The target is a short-chain dehydrogenase from Bacillota: MAKHEFGIMQNNPASEERFDSYEPQKYNCISIDDDFIEPIMTELQSMDCYWHTLQRAEKGLAYCGITLIPPESMELFISILLLQNKEEYFQLICMANQARENKKYLIHFGI

The starting binder is a nanobody, numbered sequentially along its chain: EVQLLESGGGEVQPGGSLRLSCAASGFTFSSSFMSWYRQAPGKQREWVSVISPDSVTGYAESVKGRFTISRDNAKNTLYLQMSSLRAEDTAVYYCAKFELINGRTAIYYWGQGTLVTVKP

The two are predicted to dock like this:
């Protein structure tokens, strides 16, 4: 039932910008069931991310918050998702690869 | 437009090996994620393997360690090396290109398939 939302940010976040509103439609997000995110949260902690603002560097996803995933972390994100060997990650993998190739951030909205 | 043509299927005994090929045209193969799917008679299609443009690979658990996906970007060709074949591997195998257009629409492109039969 609980779902995470992921979208490509068409404009990369500014250094002082803060993201606090739940607005997945603004970023044309895709949804993925928490059944596929919660089990890999530990693996995802190997990625450099930012929670709500580029001024808060963190590891992995903010499970109940907003995560900004930089293009520099996208190769590792893709690899972690591929390693799960599940088709359910395929849409997210393709989104992440598009973001990596266009040097864009992903925005993630937790449960 | 996008064309995918599988070949290399056939009959093989359990424990045997086959190599499937997929000739691709109508798109930039070297920048695409490519995958193999299979469909046994009366069953839903299931994912088998995926390979990224940078040759990072993934496998369904049922085939991991027995199947190897690879690509030759110079020949626009995707491969599936199958070994230690079992009866449950009997299926029509499909080459697939998946893409996400503008973050909105998932699009699959499929070949016509090649039949693999594992018989005692």
């Amino acid at each position: 039932m609980a779902k995470h939302e992921f979208g490509i940010m068409q404009n990369n976040p500014a250094s002082e910008e803060r993201f606090d509103s739940y607005e997945p439609q603004k970023y044309n997000c895709i949804s993925i069931d928490d059944d596929f995110i919660e089990p890999i949260m530990t693996e995802l902690q190997s990625m450099d991310c930012y929670w709500h603002t580029l001024q808060r560097a963190e590891k992995g996803l903010a499970y109940c918050g907003i995560t900004l995933i930089p293009p520099e972390s996208m190769e590792l994100f893709i690899s972690i998702l591929l390693l799960q060997n599940k088709e359910e990650y395929f849409q997210l993998i393709c989104m992440a690869n598009q973001a990596r190739e266009n040097k864009k951030y992903l925005i993630h909205f937790g449960i | 437009e996008v064309q995918l043509l599988e070949s290399g299927g056939g009959e093989v005994q359990p424990g045997g090996s086959l190599r499937l090929s997929c000739a691709a045209s109508g798109f930039t193969f070297s920048s695409s994620f490519m995958s193999w799917y299979r469909q046994a008679p009366g069953k839903q299609r299931e994912w088998v393997s995926v390979i990224s443009p940078d040759s990072v690979t993934g496998y369904a658990e049922s085939v991991k360690g027995r199947f190897t996906i690879s690509r030759d970007n110079a020949k626009n060709t995707l491969y599936l090396q199958m070994s230690s074949l079992r009866a449950e591997d009997t299926a029509v195998y499909y080459c697939a290109k998946f893409e996400l257009i503008n973050g909105r629409t998932a699009i699959y492109y499929w070949g016509q398939g090649t039949l693999v039969t594992v018989k005692p």

All structures and binding outcomes described here are computed predictions, not measurements.

There is reason to expect that asparagine in place of Ser35, isoleucine in place of Tyr59 and phenylalanine in place of Tyr108 together make the nanobody's binding weaker. In the starting design, Tyr59 makes a backbone hydrogen bond to target Asn85, while the other two graze target Phe90. The variant cannot be placed reliably, so the cause remains open.

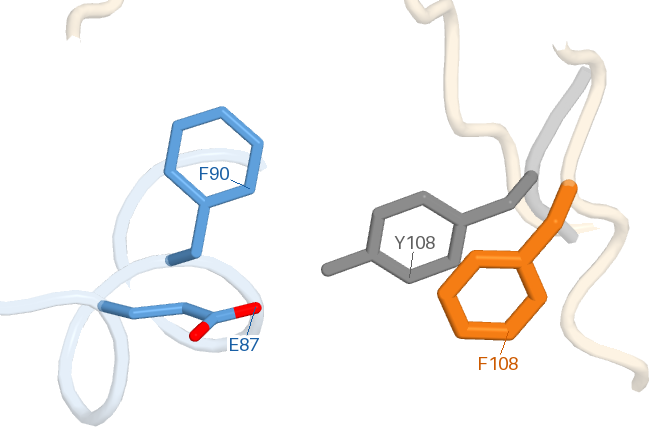
Phenylalanine in place of Tyr108 is overlaid near target Glu87 and Phe90, with the old side chain gray, the new orange and the target blue. Each close-up shows one of several predicted models, with close polar atoms joined by dashes; the text counts only contacts that most of the models share.

With tryptophan in place of Phe98 and methionine in place of Leu100, both in CDR3, predicted affinity turns out higher. The tryptophan rests on target Phe90, giving up the old ring's packing on Gln91 and Cys94, while the flexible methionine lies along target Gln91, Cys94, Met95 and Gln98. Either may fit this helix better, and both are carried forward.

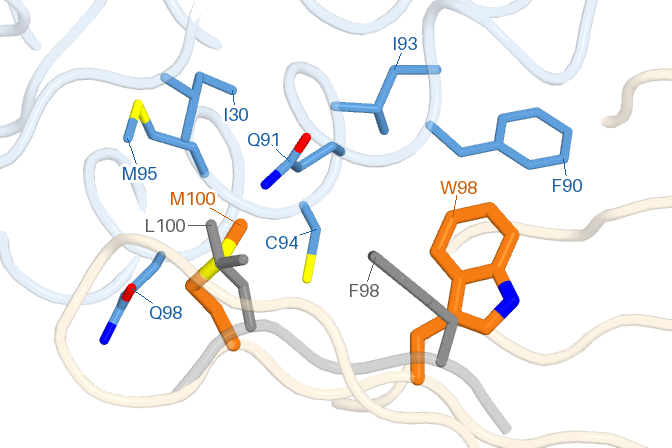
Tryptophan and methionine at binder positions 98 and 100 appear with target Phe90, Gln91, Cys94 and Met95.

Given asparagine in place of Phe33 and arginine in place of Asp54, the model would expect greatly diminished binding. Phe33, in CDR1, covers target Ile78, Leu82, Ile93 and Asn97, a mostly nonpolar patch that probably suits a small amide poorly. No dependable complex emerges, and the arginine may share the blame.

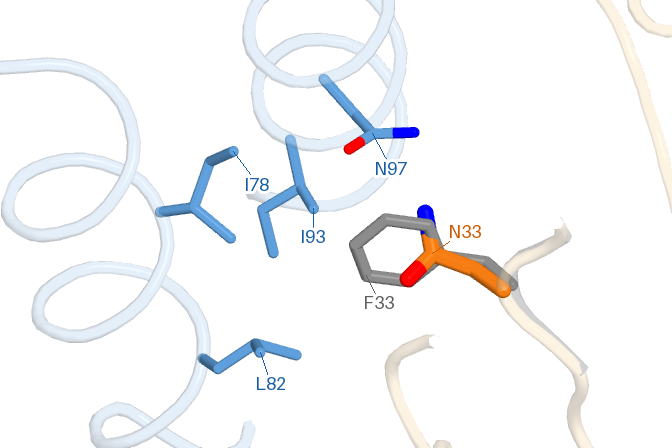
Asparagine in place of Phe33 is overlaid near target Ile78, Leu82, Ile93 and Asn97.

The binder next receives proline in place of Asp54, leucine in place of Tyr59 and alanine in place of Gly103. The predicted outcome is a steep decline in binding, with no settled geometry. Gly103 lies close to target Ile8 and Gln98; replacing it, or introducing proline, could restrict the loops' backbone shapes.

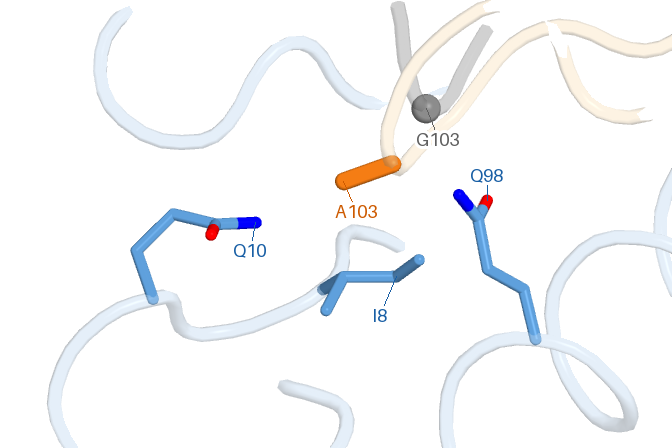
Alanine in place of Gly103 is overlaid near target Ile8, Gln10 and Gln98.

The binder with aspartate in place of Gly58 and arginine in place of Tyr59 is expected to bind far less avidly than the best design so far. Both original CDR2 residues lie against target Asn85. The new charged side chains may disturb the backbone hydrogen bond there, though their placement is uncertain.

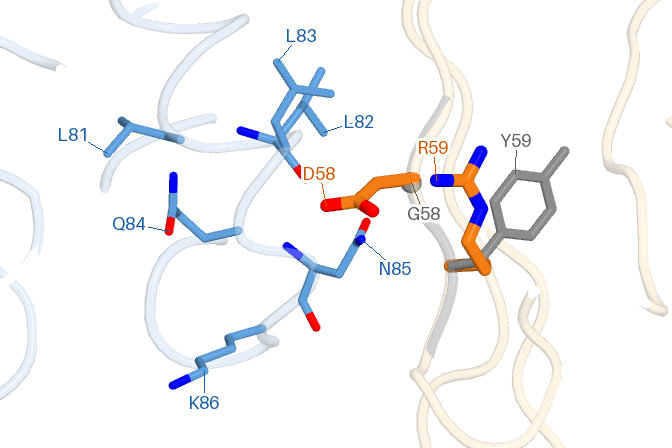
Aspartate and arginine at binder positions 58 and 59 are overlaid near target Leu82 and Asn85.

There is reason to expect that tyrosine in place of Trp98 makes binding weaker. The variant's contacts are unresolved, but the broad indole plausibly covers target Phe90 better than a smaller ring tipped with a hydroxyl.

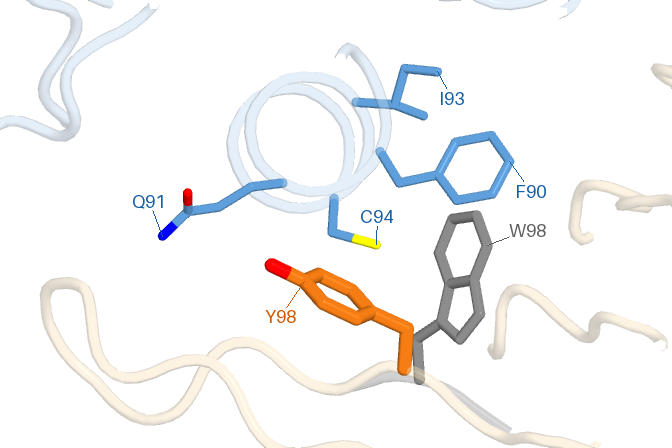
Tyrosine in place of Trp98 appears with target Phe90, Gln91, Ile93 and Cys94.

With leucine in place of Phe33, computed affinity turns out much higher. Leucine keeps the packing on target Ile93 and Asn97 but lets go of Ile78 and Leu82. Binder Ser31 now engages target Asn97 and Glu101, and binder Pro53 meets target Arg100, although framework Tyr37 loses its hydrogen bond to target Glu87. The smaller hydrophobic side chain may let CDR1 settle closer, and it is retained.

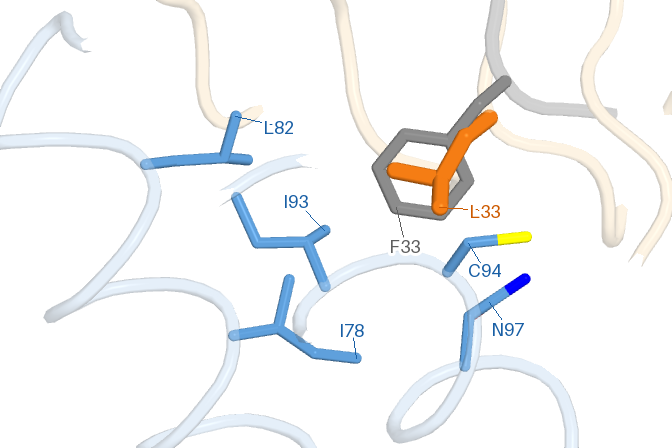
Leucine in place of Phe33 appears with target Ile78, Leu82, Ile93 and Asn97.

Given arginine in place of Ser31 and valine in place of Gly58, the model would expect sharply diminished binding. Ser31 hydrogen-bonds to target Glu101 and makes a backbone bond to Asn97. Arginine could complement the glutamate's charge, yet may be too long, or valine may crowd target Asn85. No reliable structure distinguishes these possibilities.

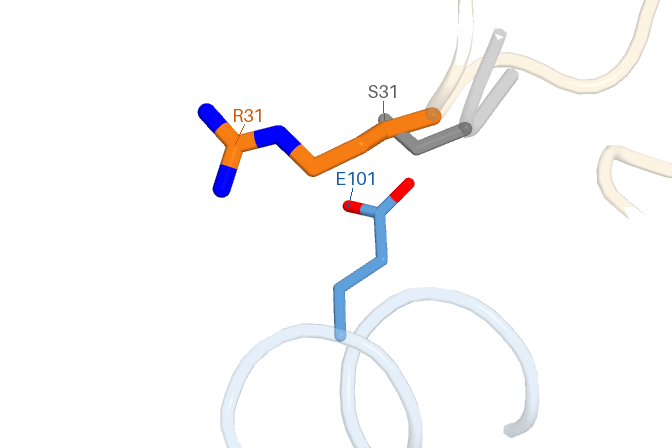
Arginine in place of Ser31 appears with target Glu101.

A single change is made to the binder: arginine in place of Leu33. The predicted outcome is a large decline in binding, without a credible bound arrangement. Leucine's seat on target Ile93 and Asn97 probably cannot accommodate a long, charged group that must shed water to enter.

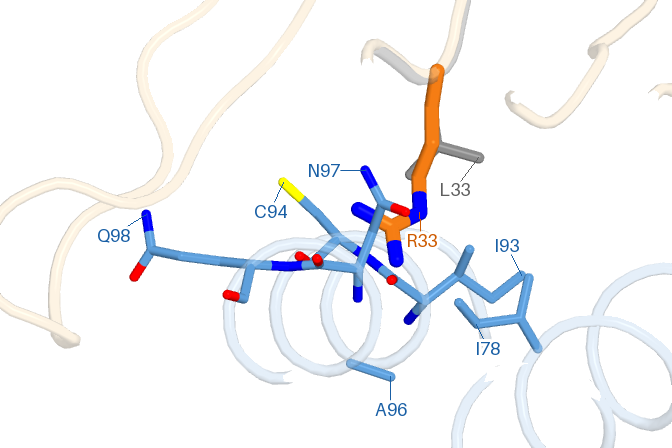
Arginine in place of Leu33 is overlaid near target Ile93, Cys94 and Asn97.

The binder with aspartate in place of Glu99 and arginine in place of Ile101 is predicted to bind more avidly than the best design so far. The aspartate only brushes target Cys94 and Gln98, and position 101 has no lasting contact before or after. The contacts do not explain the gain, but both CDR3 mutations are kept.

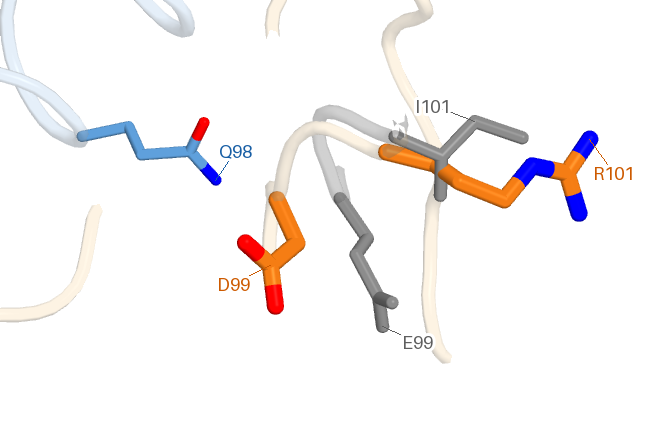
Aspartate and arginine at binder positions 99 and 101 appear with target Gln98.

There is reason to expect that tyrosine in place of both Asp54 and Gly103, with valine in place of Arg104, makes binding weaker. Tyr103 adds packing on target Ile8, Gln10 and Gln98, but valine cannot reproduce the arginine's hydrogen bonds to target Asn28 and the Cys29 backbone. Binder Asn102 also loses its bond to Asn28, and position 54 its salt bridge to target Arg100. These polar losses may outweigh the new packing.

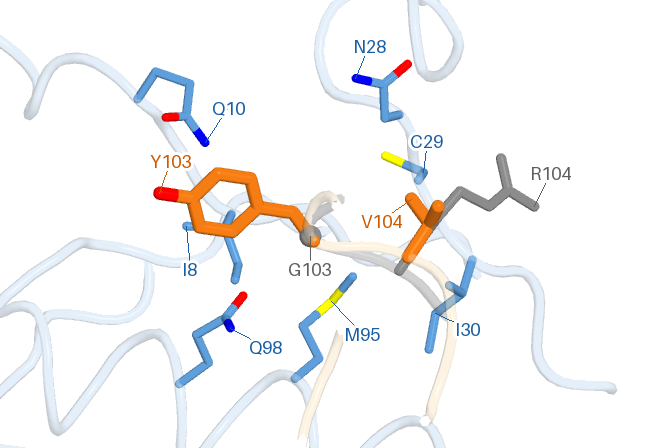
Tyrosine and valine at binder positions 103 and 104 appear with target Ile8, Gln10, Asn28 and Cys29.

With arginine in place of Trp98, predicted affinity turns out much lower. The tryptophan lies on target Phe90 and Cys94, and the variant finds no convincing fit. Together with the tyrosine result, this suggests a preference for a large, mostly nonpolar ring.

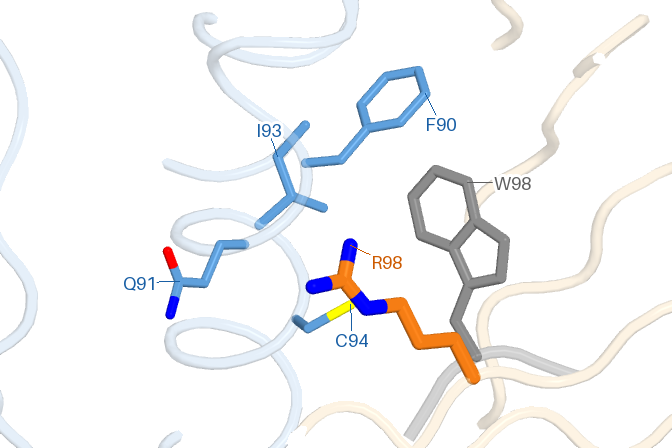
Arginine in place of Trp98 is overlaid near target Phe90 and Cys94.

Given aspartate in place of Ser52 and asparagine in place of Val56, the model would expect much diminished binding. Ser52 merely skims target Ile78 and Leu82, whereas Val56 nestles against target Ser79, Leu82 and Leu83. A polar amide among those leucines is a plausible cause, although the new complex is poorly defined.

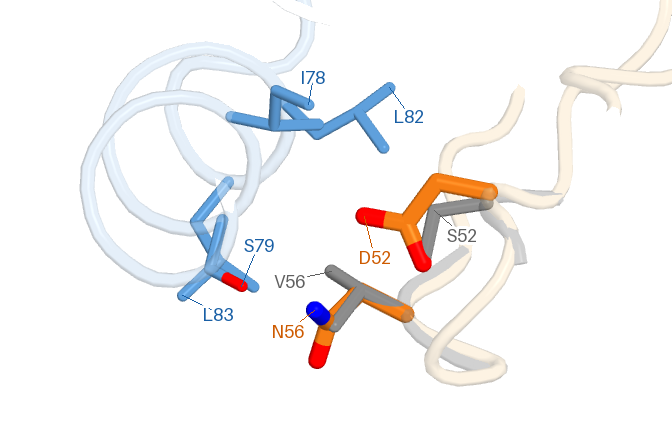
Aspartate and asparagine at binder positions 52 and 56 are overlaid near target Ile78, Ser79, Leu82 and Leu83.

The binder next receives aspartate in place of Ser52 and isoleucine in place of Pro53. The computed outcome is a large decline in binding. Aspartate meets target Leu82 and isoleucine reaches target Asn97 and Glu101, but binder Ser31 loses contacts with that pair, and binder Leu33 leaves Asn97. The isoleucine may be displacing CDR1.

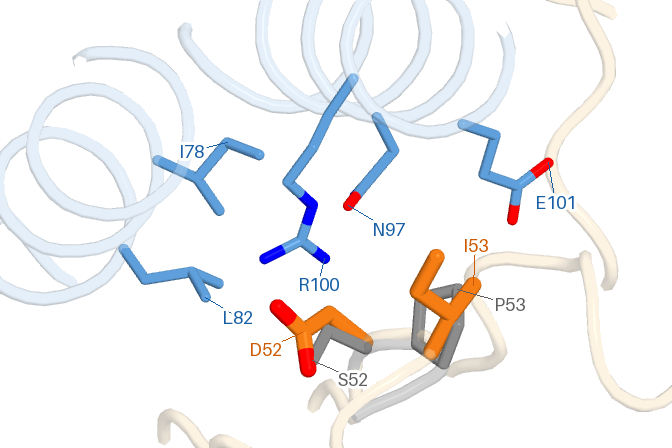
Aspartate and isoleucine at binder positions 52 and 53 appear with target Leu82, Asn97 and Glu101, the earlier binder overlaid.

The binder with aspartate in place of Ser52, phenylalanine in place of Asp54 and methionine in place of Thr57 is expected to bind more avidly than the best design so far. Asp52 presses against target Ile78 and Leu82, while Met57 lightly touches target Leu82 and Leu83. Phe54 lies against target Glu75 and Arg100, forfeiting the salt bridge but removing a negative charge beside the glutamate. Added packing and reduced repulsion may both contribute, and all three mutations are carried forward.

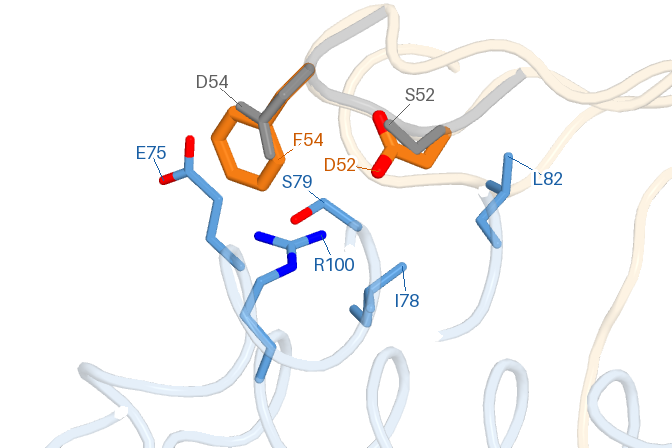
Aspartate and phenylalanine at binder positions 52 and 54 appear with target Glu75, Ile78, Leu82 and Arg100.

There is reason to expect that lysine in place of Leu33 and histidine in place of Phe54 make binding far weaker. The variant's orientation is uncertain, but lysine would bring charge to leucine's site on target Ile93, Cys94 and Asn97, echoing the earlier arginine. Histidine may also cover target Glu75 and Arg100 less well.

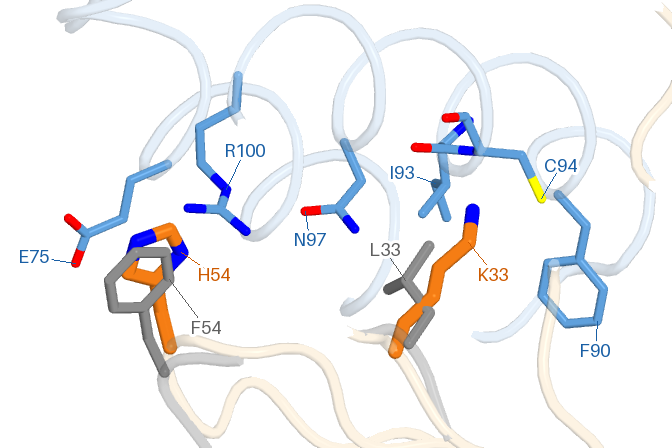
Lysine and histidine at binder positions 33 and 54 are overlaid near target Glu75, Ile93, Asn97 and Arg100.

With threonine in place of Val56, histidine in place of Met57 and isoleucine in place of Gly58, modelled affinity turns out much lower. Threonine would add a hydroxyl where valine meets target Ser79 and Leu83, and isoleucine would add bulk near target Leu82 and Asn85. Without a trustworthy structure, no single mutation can be blamed.

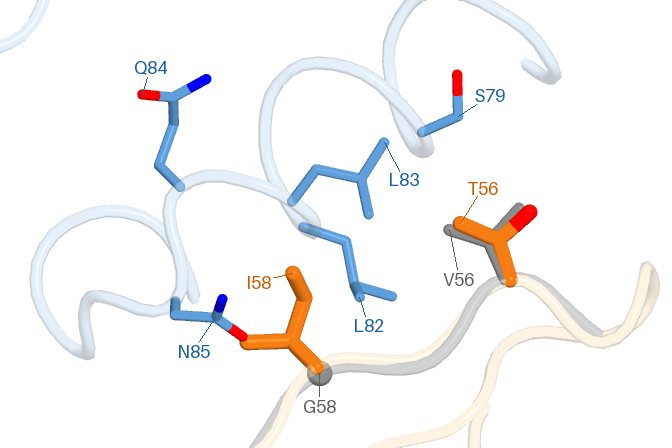
Threonine and isoleucine at binder positions 56 and 58 are overlaid near target Ser79, Leu82, Leu83 and Asn85.

Given glutamine in place of both Leu33 and Phe54, the model would expect greatly diminished binding. The new contacts cannot be assigned, but flexible amides are probably poor substitutes for leucine against target Ile93 and for a flat ring against target Glu75 and Arg100.

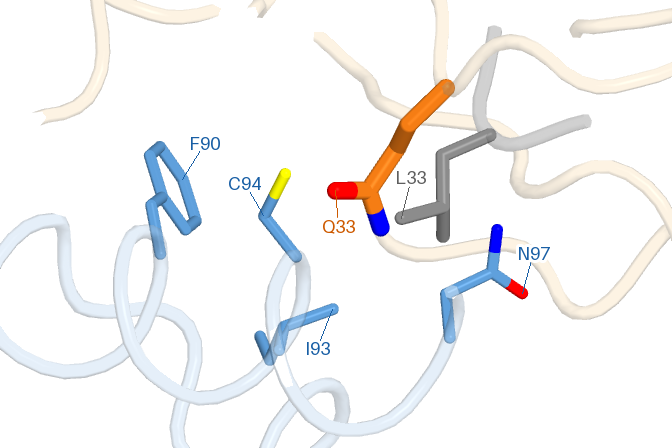
Glutamine in place of Leu33 appears with target Phe90, Ile93, Cys94 and Asn97.

The best design overall, predicted to bind far better than the start, carries Leu33, Asp52, Phe54, Met57, Trp98, Asp99, Met100 and Arg101: EVQLLESGGGEVQPGGSLRLSCAASGFTFSSSLMSWYRQAPGKQREWVSVIDPFSVMGYAESVKGRFTISRDNAKNTLYLQMSSLRAEDTAVYYCAKWDMRNGRTAIYYWGQGTLVTVKP

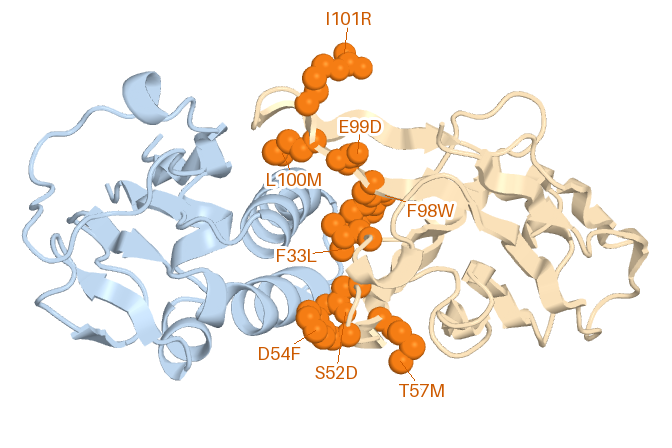
The final complex shows the target in pale blue, the binder in pale orange and the mutated side chains as orange spheres.

The predictions favor a binder that lays nonpolar side chains along this target's helices. The clearest preferences, each supported by single mutations, are leucine at binder position 33, against target Ile93, Cys94 and Asn97, and a broad aromatic at 98, against target Phe90 and Cys94. Combined mutations give less direct support to methionine at 100 by target Met95, valine at 56 by target Leu83, and phenylalanine at 54 accompanied by Asp52 and Met57.

Around this core, the favored design keeps hydrogen bonds from Ser31 to target Asn97, Arg100 and Glu101, from Tyr59 to target Asn85, and from Asn102 and Arg104 to target Asn28. The predictions disfavor charged or polar replacements at binder positions 33 and 98. More tentatively, since these were only tried alongside other mutations, they disfavor polarity at 56, added bulk at 31, 53, 58 or 103, and the loss of Tyr59 or Arg104.